Side-chain swaps in a minibinder against carbon monoxide dehydrogenase

This site on an alphaproteobacterial carbon monoxide dehydrogenase posed a mixed chemical problem: a binder had to cover nonpolar side chains while satisfying the backbone groups and arginines among them. All structures and binding effects described here were computed, not measured.

Target sequence: MEFSGSSRLRADRAAVWEALNDPAVLQACIPGCERFEHTGEGLYAIEVGGRIGPIKALFTGSIRLVELDTARTYRLEGEGSGGVAGMAKGIADVQLDDMAGGTELAYAITAVTDGPIARFGAKMMTGTARRFTERFFDALAEHLGGKLEQASEG

Starting minibinder, 69 residues: SYEVYMRALEEIVESGNSLLAFFIAENMPEEITPEMEEALVEAARAAKKGDAKKLSEAIDRLVKLIEQQ

Predicted complex (target, then binder):
């Protein structure tokens, strides 16, 4: 599955780039992320825990951060597993461009799933992945001082 | 009922299938029908047994029911 989006951020491009490469910021922005541990060059082990109502949930995964073009283009590669129900892999490509009043952040997401969980199909998988991605970038924007107002022509 | 839904999710998480539990929670409608509850109970049972085939069948049924909303 594939989808894309963009956000117009108040922060300048250097500040956005610094945040995207800061493990503490990434941990804070990933919904439910409780551990973001450096394990190698650009490699991190993660634990995503949280609540589904009163239920505590925990799953593990890994992330690789790749700078493609310093301060402009960045790739996040992620993988997570969930027992007999299967696994998920994803790639997020992020591009930063200067704009009046801040930075335009554009992202493109590619993701695949394997095992019984793939039975949700492309529509629900994309919807789920899009909501998760939007929560991440909304949290990032909030960390960076907010978005520019884009009511009509954004 | 909400209790049946939450218990099914809890069992799915306890069986080591937290990613599935997240997908279910993100896609369930506000009103959960008895048929959806039955599919969820079947998914939880299959997950607990590690039965990938029955789990796939339960998820297929759940997705079809959700799409009918």
């Amino acid at each position: 599955m594939e989808f894309s989006g963009s956000s117009r951020l108040r922060a300048d491009r250097a500040a956005v780039w610094e945040a995207l490469n800061d493990p503490a910021v990434l941990q804070a922005c990933i919904p439910g992320c409780e551990r973001f541990e450096h394990t190698g060059e650009g490699l991190y082990a993660i634990e995503v825990g949280g609540r589904i109502g009163p239920i505590k949930a925990l799953f593990t995964g890994s992330i690789r951060l790749v700078e493609l073009d310093t301060a402009r283009t960045y790739r996040l590669e992620g993988e997570g597993s969930g027992g007999v129900a299967g696994m998920a892999k994803g790639i997020a490509d992020v591009q930063l461009d200067d704009m009046a009043g801040g930075t335009e952040l554009a992202y493109a997401i590619t993701a695949v799933t394997d095992g019984p969980i793939a039975r949700f199909g492309a529509k629900m998988m994309t919807g789920t992945a899009r909501r998760f991605t939007e929560r991440f970038f909304d949290a990032l924007a909030e960390h960076l001082g907010g978005k520019l107002e884009q009511a009509s022509e954004g | 009922s909400y209790e049946v839904y939450m218990r099914a999710l809890e069992e799915i998480v306890e069986s080591g299938n937290s990613l599935l539990a997240f997908f279910i929670a993100e896609n369930m409608p506000e009103e959960i029908t008895p048929e959806m509850e039955e599919a969820l109970v079947e998914a939880a049972r299959a997950a607990k047994k590690g039965d990938a085939k029955k789990l796939s069948e339960a998820i297929d049924r759940l997705v079809k029911l959700i799409e009918q909303q």

Each variant was made from the running best and compared with it. Swapped residues belong to the binder, and their contact partners to the target.

The first variant combined M6Q and A25R. M6 had rested against target P54 and I55, and A25 against I52. Following these swaps, the complex was predicted to be more stable, and the variant became the running best. Q6 and R25 hydrogen-bonded to the backbone of target I52 and R51, respectively. Satisfying this loop's backbone may have helped, though neither swap was tested alone.

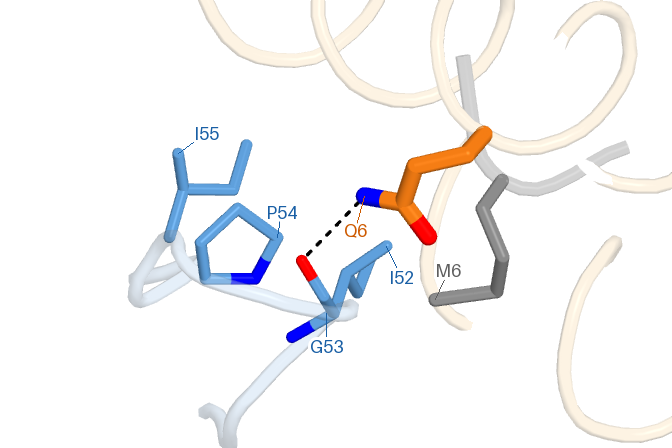
M6Q beside target I52, P54 and I55, with the old side chain gray, the new one orange and target residues blue. In every panel, a dashed line is a polar contact in that particular model; some don't hold up in repeat predictions, and the text doesn't count them.

Next came F23T and G50Y. F23 had contacted target I117, F120, M125 and T128, while binder G50 grazed V84. The pair left predicted binding about as it was and was not kept. T23 retained only F120 and M125, while Y50 leaned on V84, so losses and gains may have cancelled.

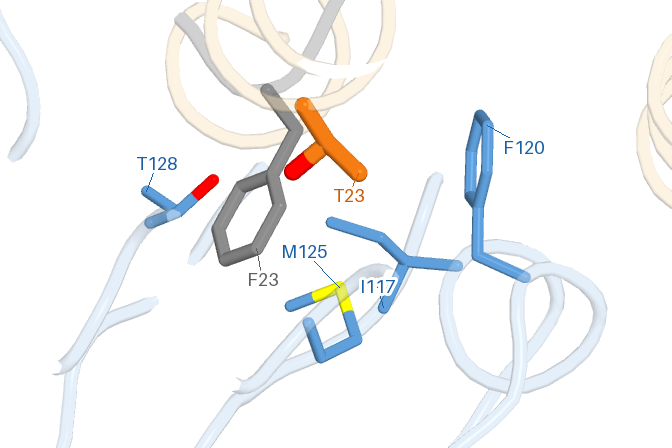
F23T among target I117, F120, M125 and T128.

S18G was paired with A43I. S18 had hydrogen-bonded to the target L58 backbone and touched F59; A43 had no lasting contact. With both introduced, the prediction was tighter binding, giving a new running best. G18 only brushed its neighbours and I43 found no partner, but binder V13 gained target L58, and binder L19 gained A88. Removing the serine perhaps let the helix settle differently, although credit could not be assigned to either swap.

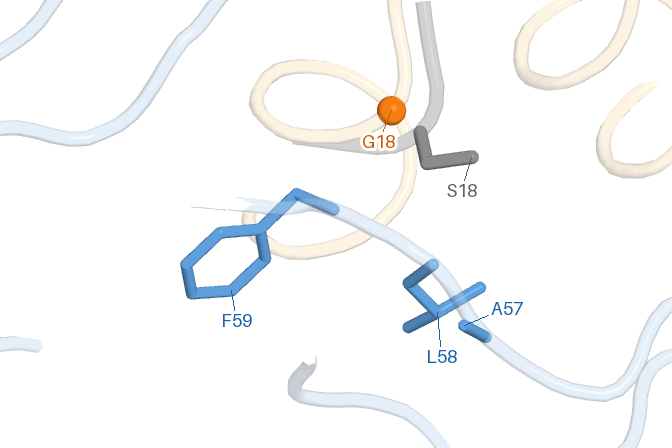
S18G beside target A57, L58 and F59.

A52E replaced a binder alanine that scarcely reached target V84 and P116. Following the swap, the modelled complex was about equally stable, and the running best stood. E52 lay against both residues, but these nonpolar partners probably offered a carboxylate little.

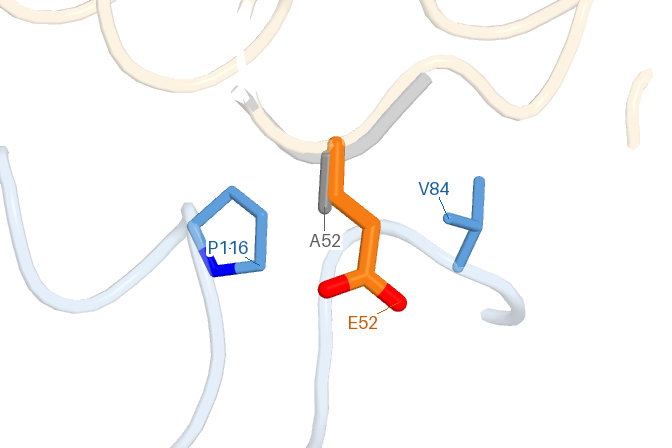
A52E near target V84 and P116.

N17Y and G18M changed adjacent positions. N17 had hydrogen-bonded to the backbone of target V84 and A85, and G18 had skimmed L58 and F59. Their predicted effect was to weaken binding greatly, and they were dropped. Y17 touched V84, A85 and P116 without those hydrogen bonds, M18 met F59, and binder L19 lost target M87 and A88. Lost polar anchoring, crowding or both could have been responsible.

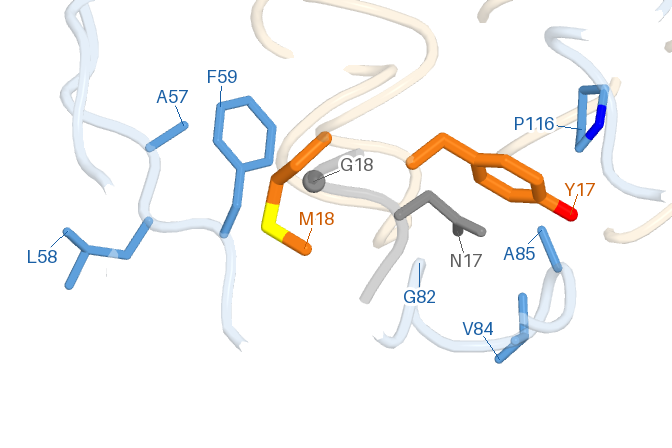
N17Y and G18M near target F59, V84, A85 and P116.

Another variant carried F22W and R25K. F22 had sat among target L58, F59, T128 and F132, with R25 against L58. With these introduced, computed binding held roughly steady, and neither was kept. W22 retained all but L58, and K25 touched I52, suggesting that similar chemistry sufficed.

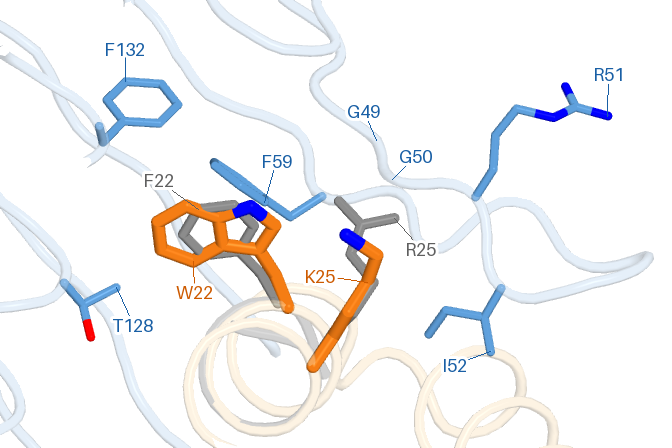
F22W and R25K near target I52, F59, T128 and F132.

E14M and R25Y replaced residues touching target I55 and L58, respectively. Following the swaps, predicted stability was about the same, and the running best remained. M14 had no persistent partner, while Y25 covered target G50 and L58, possibly an even trade.

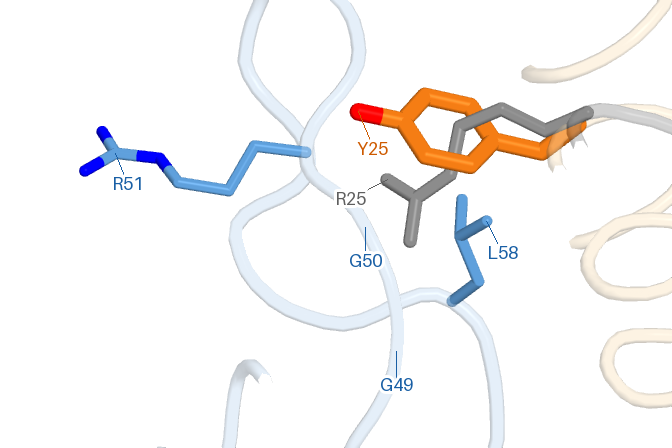
R25Y beside target G49, G50, R51 and L58.

A21W came with I59D. A21 had lightly touched target L58, while binder I59 nestled against P116, R119 and F120. Together they weakened predicted binding sharply and were discarded. W21 reached I52 and A57, D59 lost P116, and binder F22 lost L58. Placing a charge against a largely nonpolar patch was plausibly costly, though the bulky tryptophan may also have contributed.

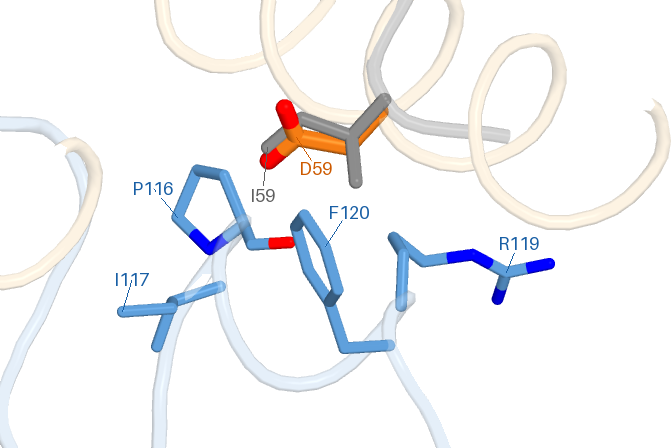
I59D against target P116, I117, R119 and F120.

E10M and S56D followed. E10 had contacted target P54 and I55, and S56 had contacted R119. Introducing them gave essentially steady binding in the prediction, so neither was retained. M10 added I52, while D56 added P116 and a salt bridge to R119. These extra contacts did not explain the flat result.

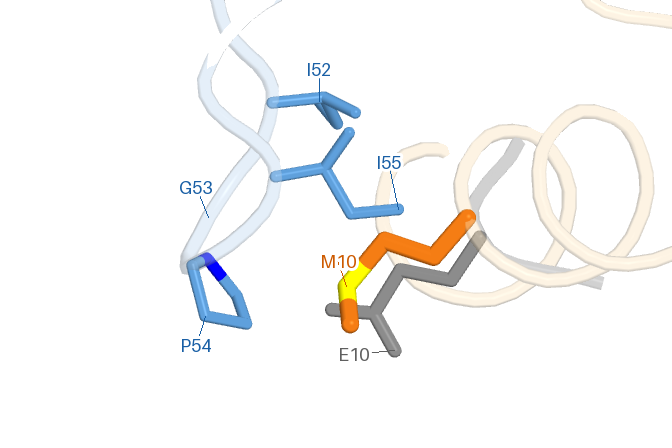
E10M beside target I52, P54 and I55.

F23I, made alone, replaced the ring lying against target I117, F120, M125 and T128. Following this swap, the modelled complex was more stable, and the variant became the running best. I23 kept all but T128, binder I24 gained F120, and binder R25 regained a backbone hydrogen bond to R51. Isoleucine probably fitted more compactly than phenylalanine while preserving nonpolar contact with I117, which threonine had lost.

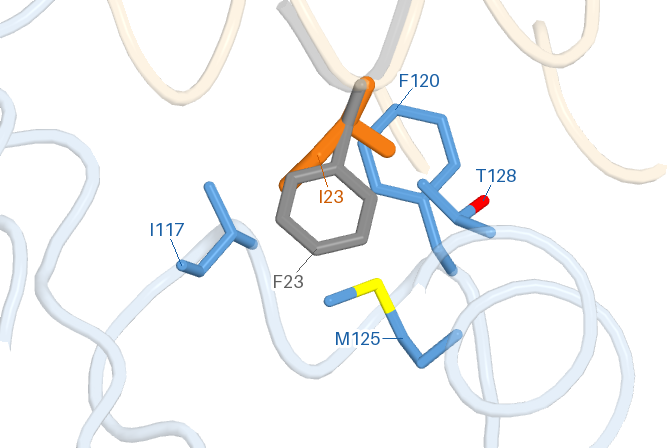
F23I among target I117, F120, M125 and T128.

L9Q was combined with E26W. L9 had touched target I52, and E26 had formed salt bridges with R131 and R135. Their computed effect was to weaken binding, and they were set aside. Q9 still met I52, while W26 spread over P31, T128, R131, F132 and R135. Broader contact apparently could not compensate for losing the charge pairing, the leucine's nonpolar surface, or both.

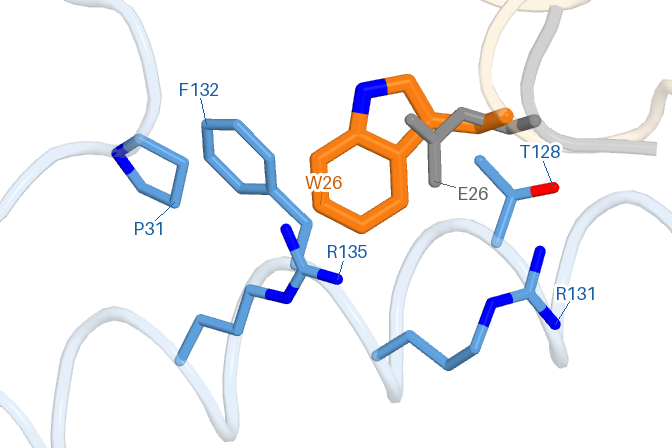
E26W near target P31, T128, R131, F132 and R135.

N27Y replaced an asparagine that touched target M124 and hydrogen-bonded to T128 and R131. With it introduced, the prediction was much looser binding, so N27 stayed. Y27 hydrogen-bonded to M124 and T128 but not R131, and binder E26 also lost its backbone hydrogen bond to that arginine. The ring likely disrupted a network suited to a small amide.

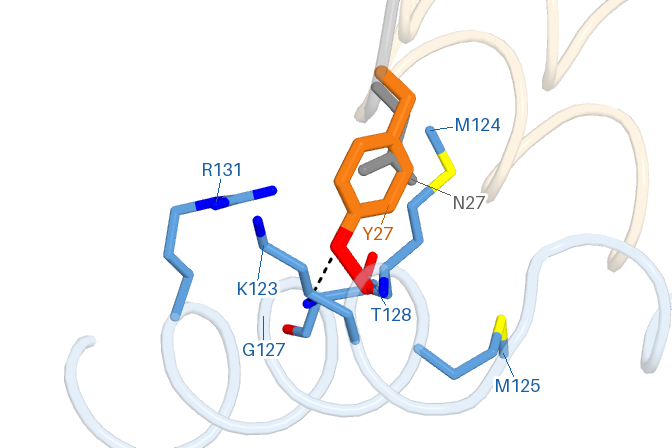
N27Y beside target M124, T128 and R131.

L19M altered a leucine seated against target F59, M87 and I117. Following the swap, the complex was predicted to be about as stable, and leucine was retained. M19 kept F59 and exchanged the others for G80, suggesting some latitude in nonpolar shape.

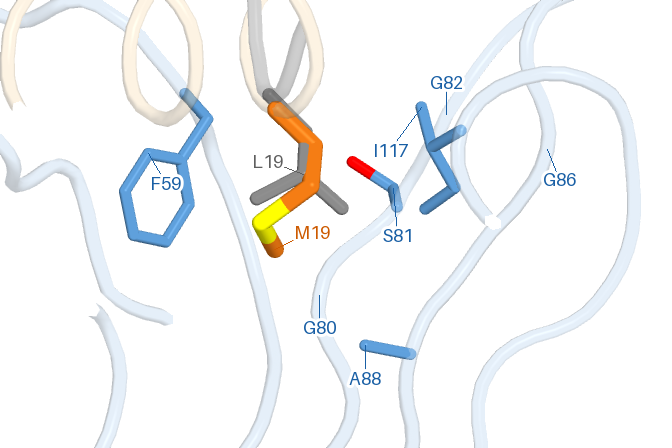
L19M near target F59, G80 and I117.

G50I revisited the binder loop glycine that just reached target V84. It left expected binding essentially unchanged and was not adopted. I50 rested on V84, as tyrosine had, so covering that valine further seemed to offer little.

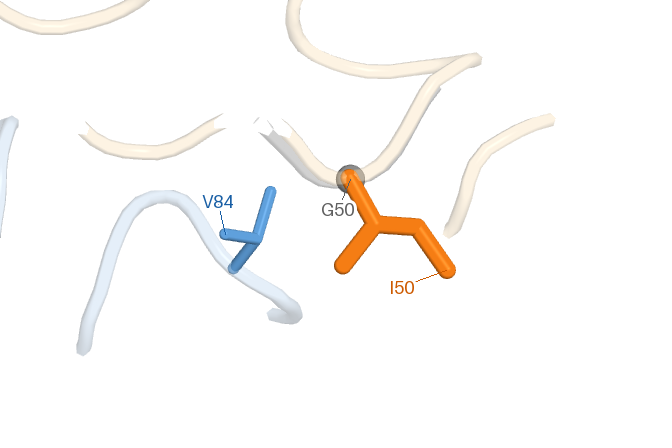
Binder G50I beside target V84.

E10K was paired with N27H. E10 had lain against target P54 and I55, while N27 touched M124 and hydrogen-bonded to T128 and R131. Introducing both gave looser predicted binding, and the running best stood. K10 kept only I55, and H27 bonded to M124 and T128 but, like tyrosine, not R131. That shared loss may have mattered, although the charge reversal could not be excluded.

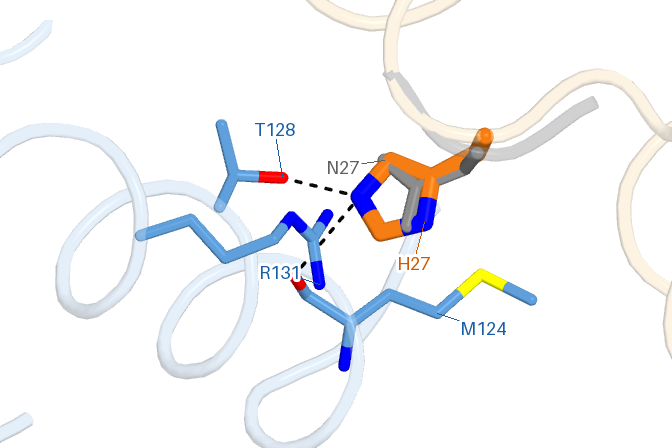
N27H beside target M124, T128 and R131.

R45K and K48R exchanged basic residues on the binder's third helix, neither in sustained contact with the target. Following these swaps, the computed complex was about equally stable, and they were not kept. The new side chains also found no steady partner, which probably explained the indifference.

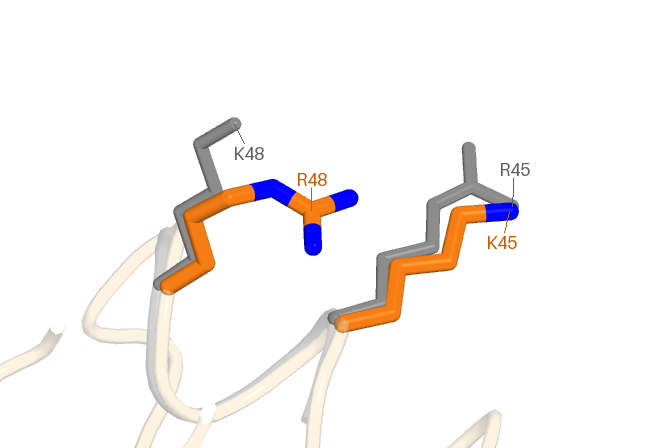
R45K and K48R on the binder.

The overall best design carried M6Q, S18G, F23I, A25R and A43I. It was predicted to bind far better than the start, with a confidently modelled interface.

Final sequence: SYEVYQRALEEIVESGNGLLAFIIRENMPEEITPEMEEALVEIARAAKKGDAKKLSEAIDRLVKLIEQQ

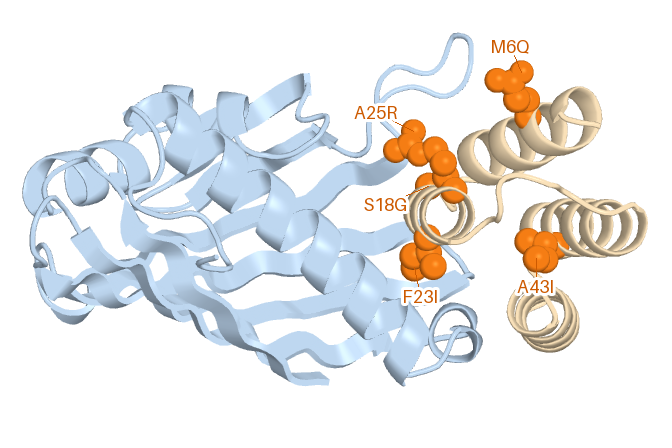
The whole final complex, with the target pale blue, the binder pale orange and side chains differing from the start as orange spheres.

The predictions favored a nonpolar core in which binder L19, L20, F22 and I23 covered target F59, I117, F120 and their neighbours, supported by binder L55, I59 and V63. A compact, branched hydrophobe suited position 23, while 19 tolerated methionine and 22 tryptophan. Around this core, they favored polar groups with specific partners: binder N17 and R25 against target loop backbone, E26 against target R131 and R135, and N27 against target T128 and R131. Position 25 appeared the most forgiving of these. They clearly disfavored tyrosine at binder position 27 and, on the evidence of paired swaps only, argued against bulk at 17, 18 and 21, charge at 59, and loss of the acid at 26.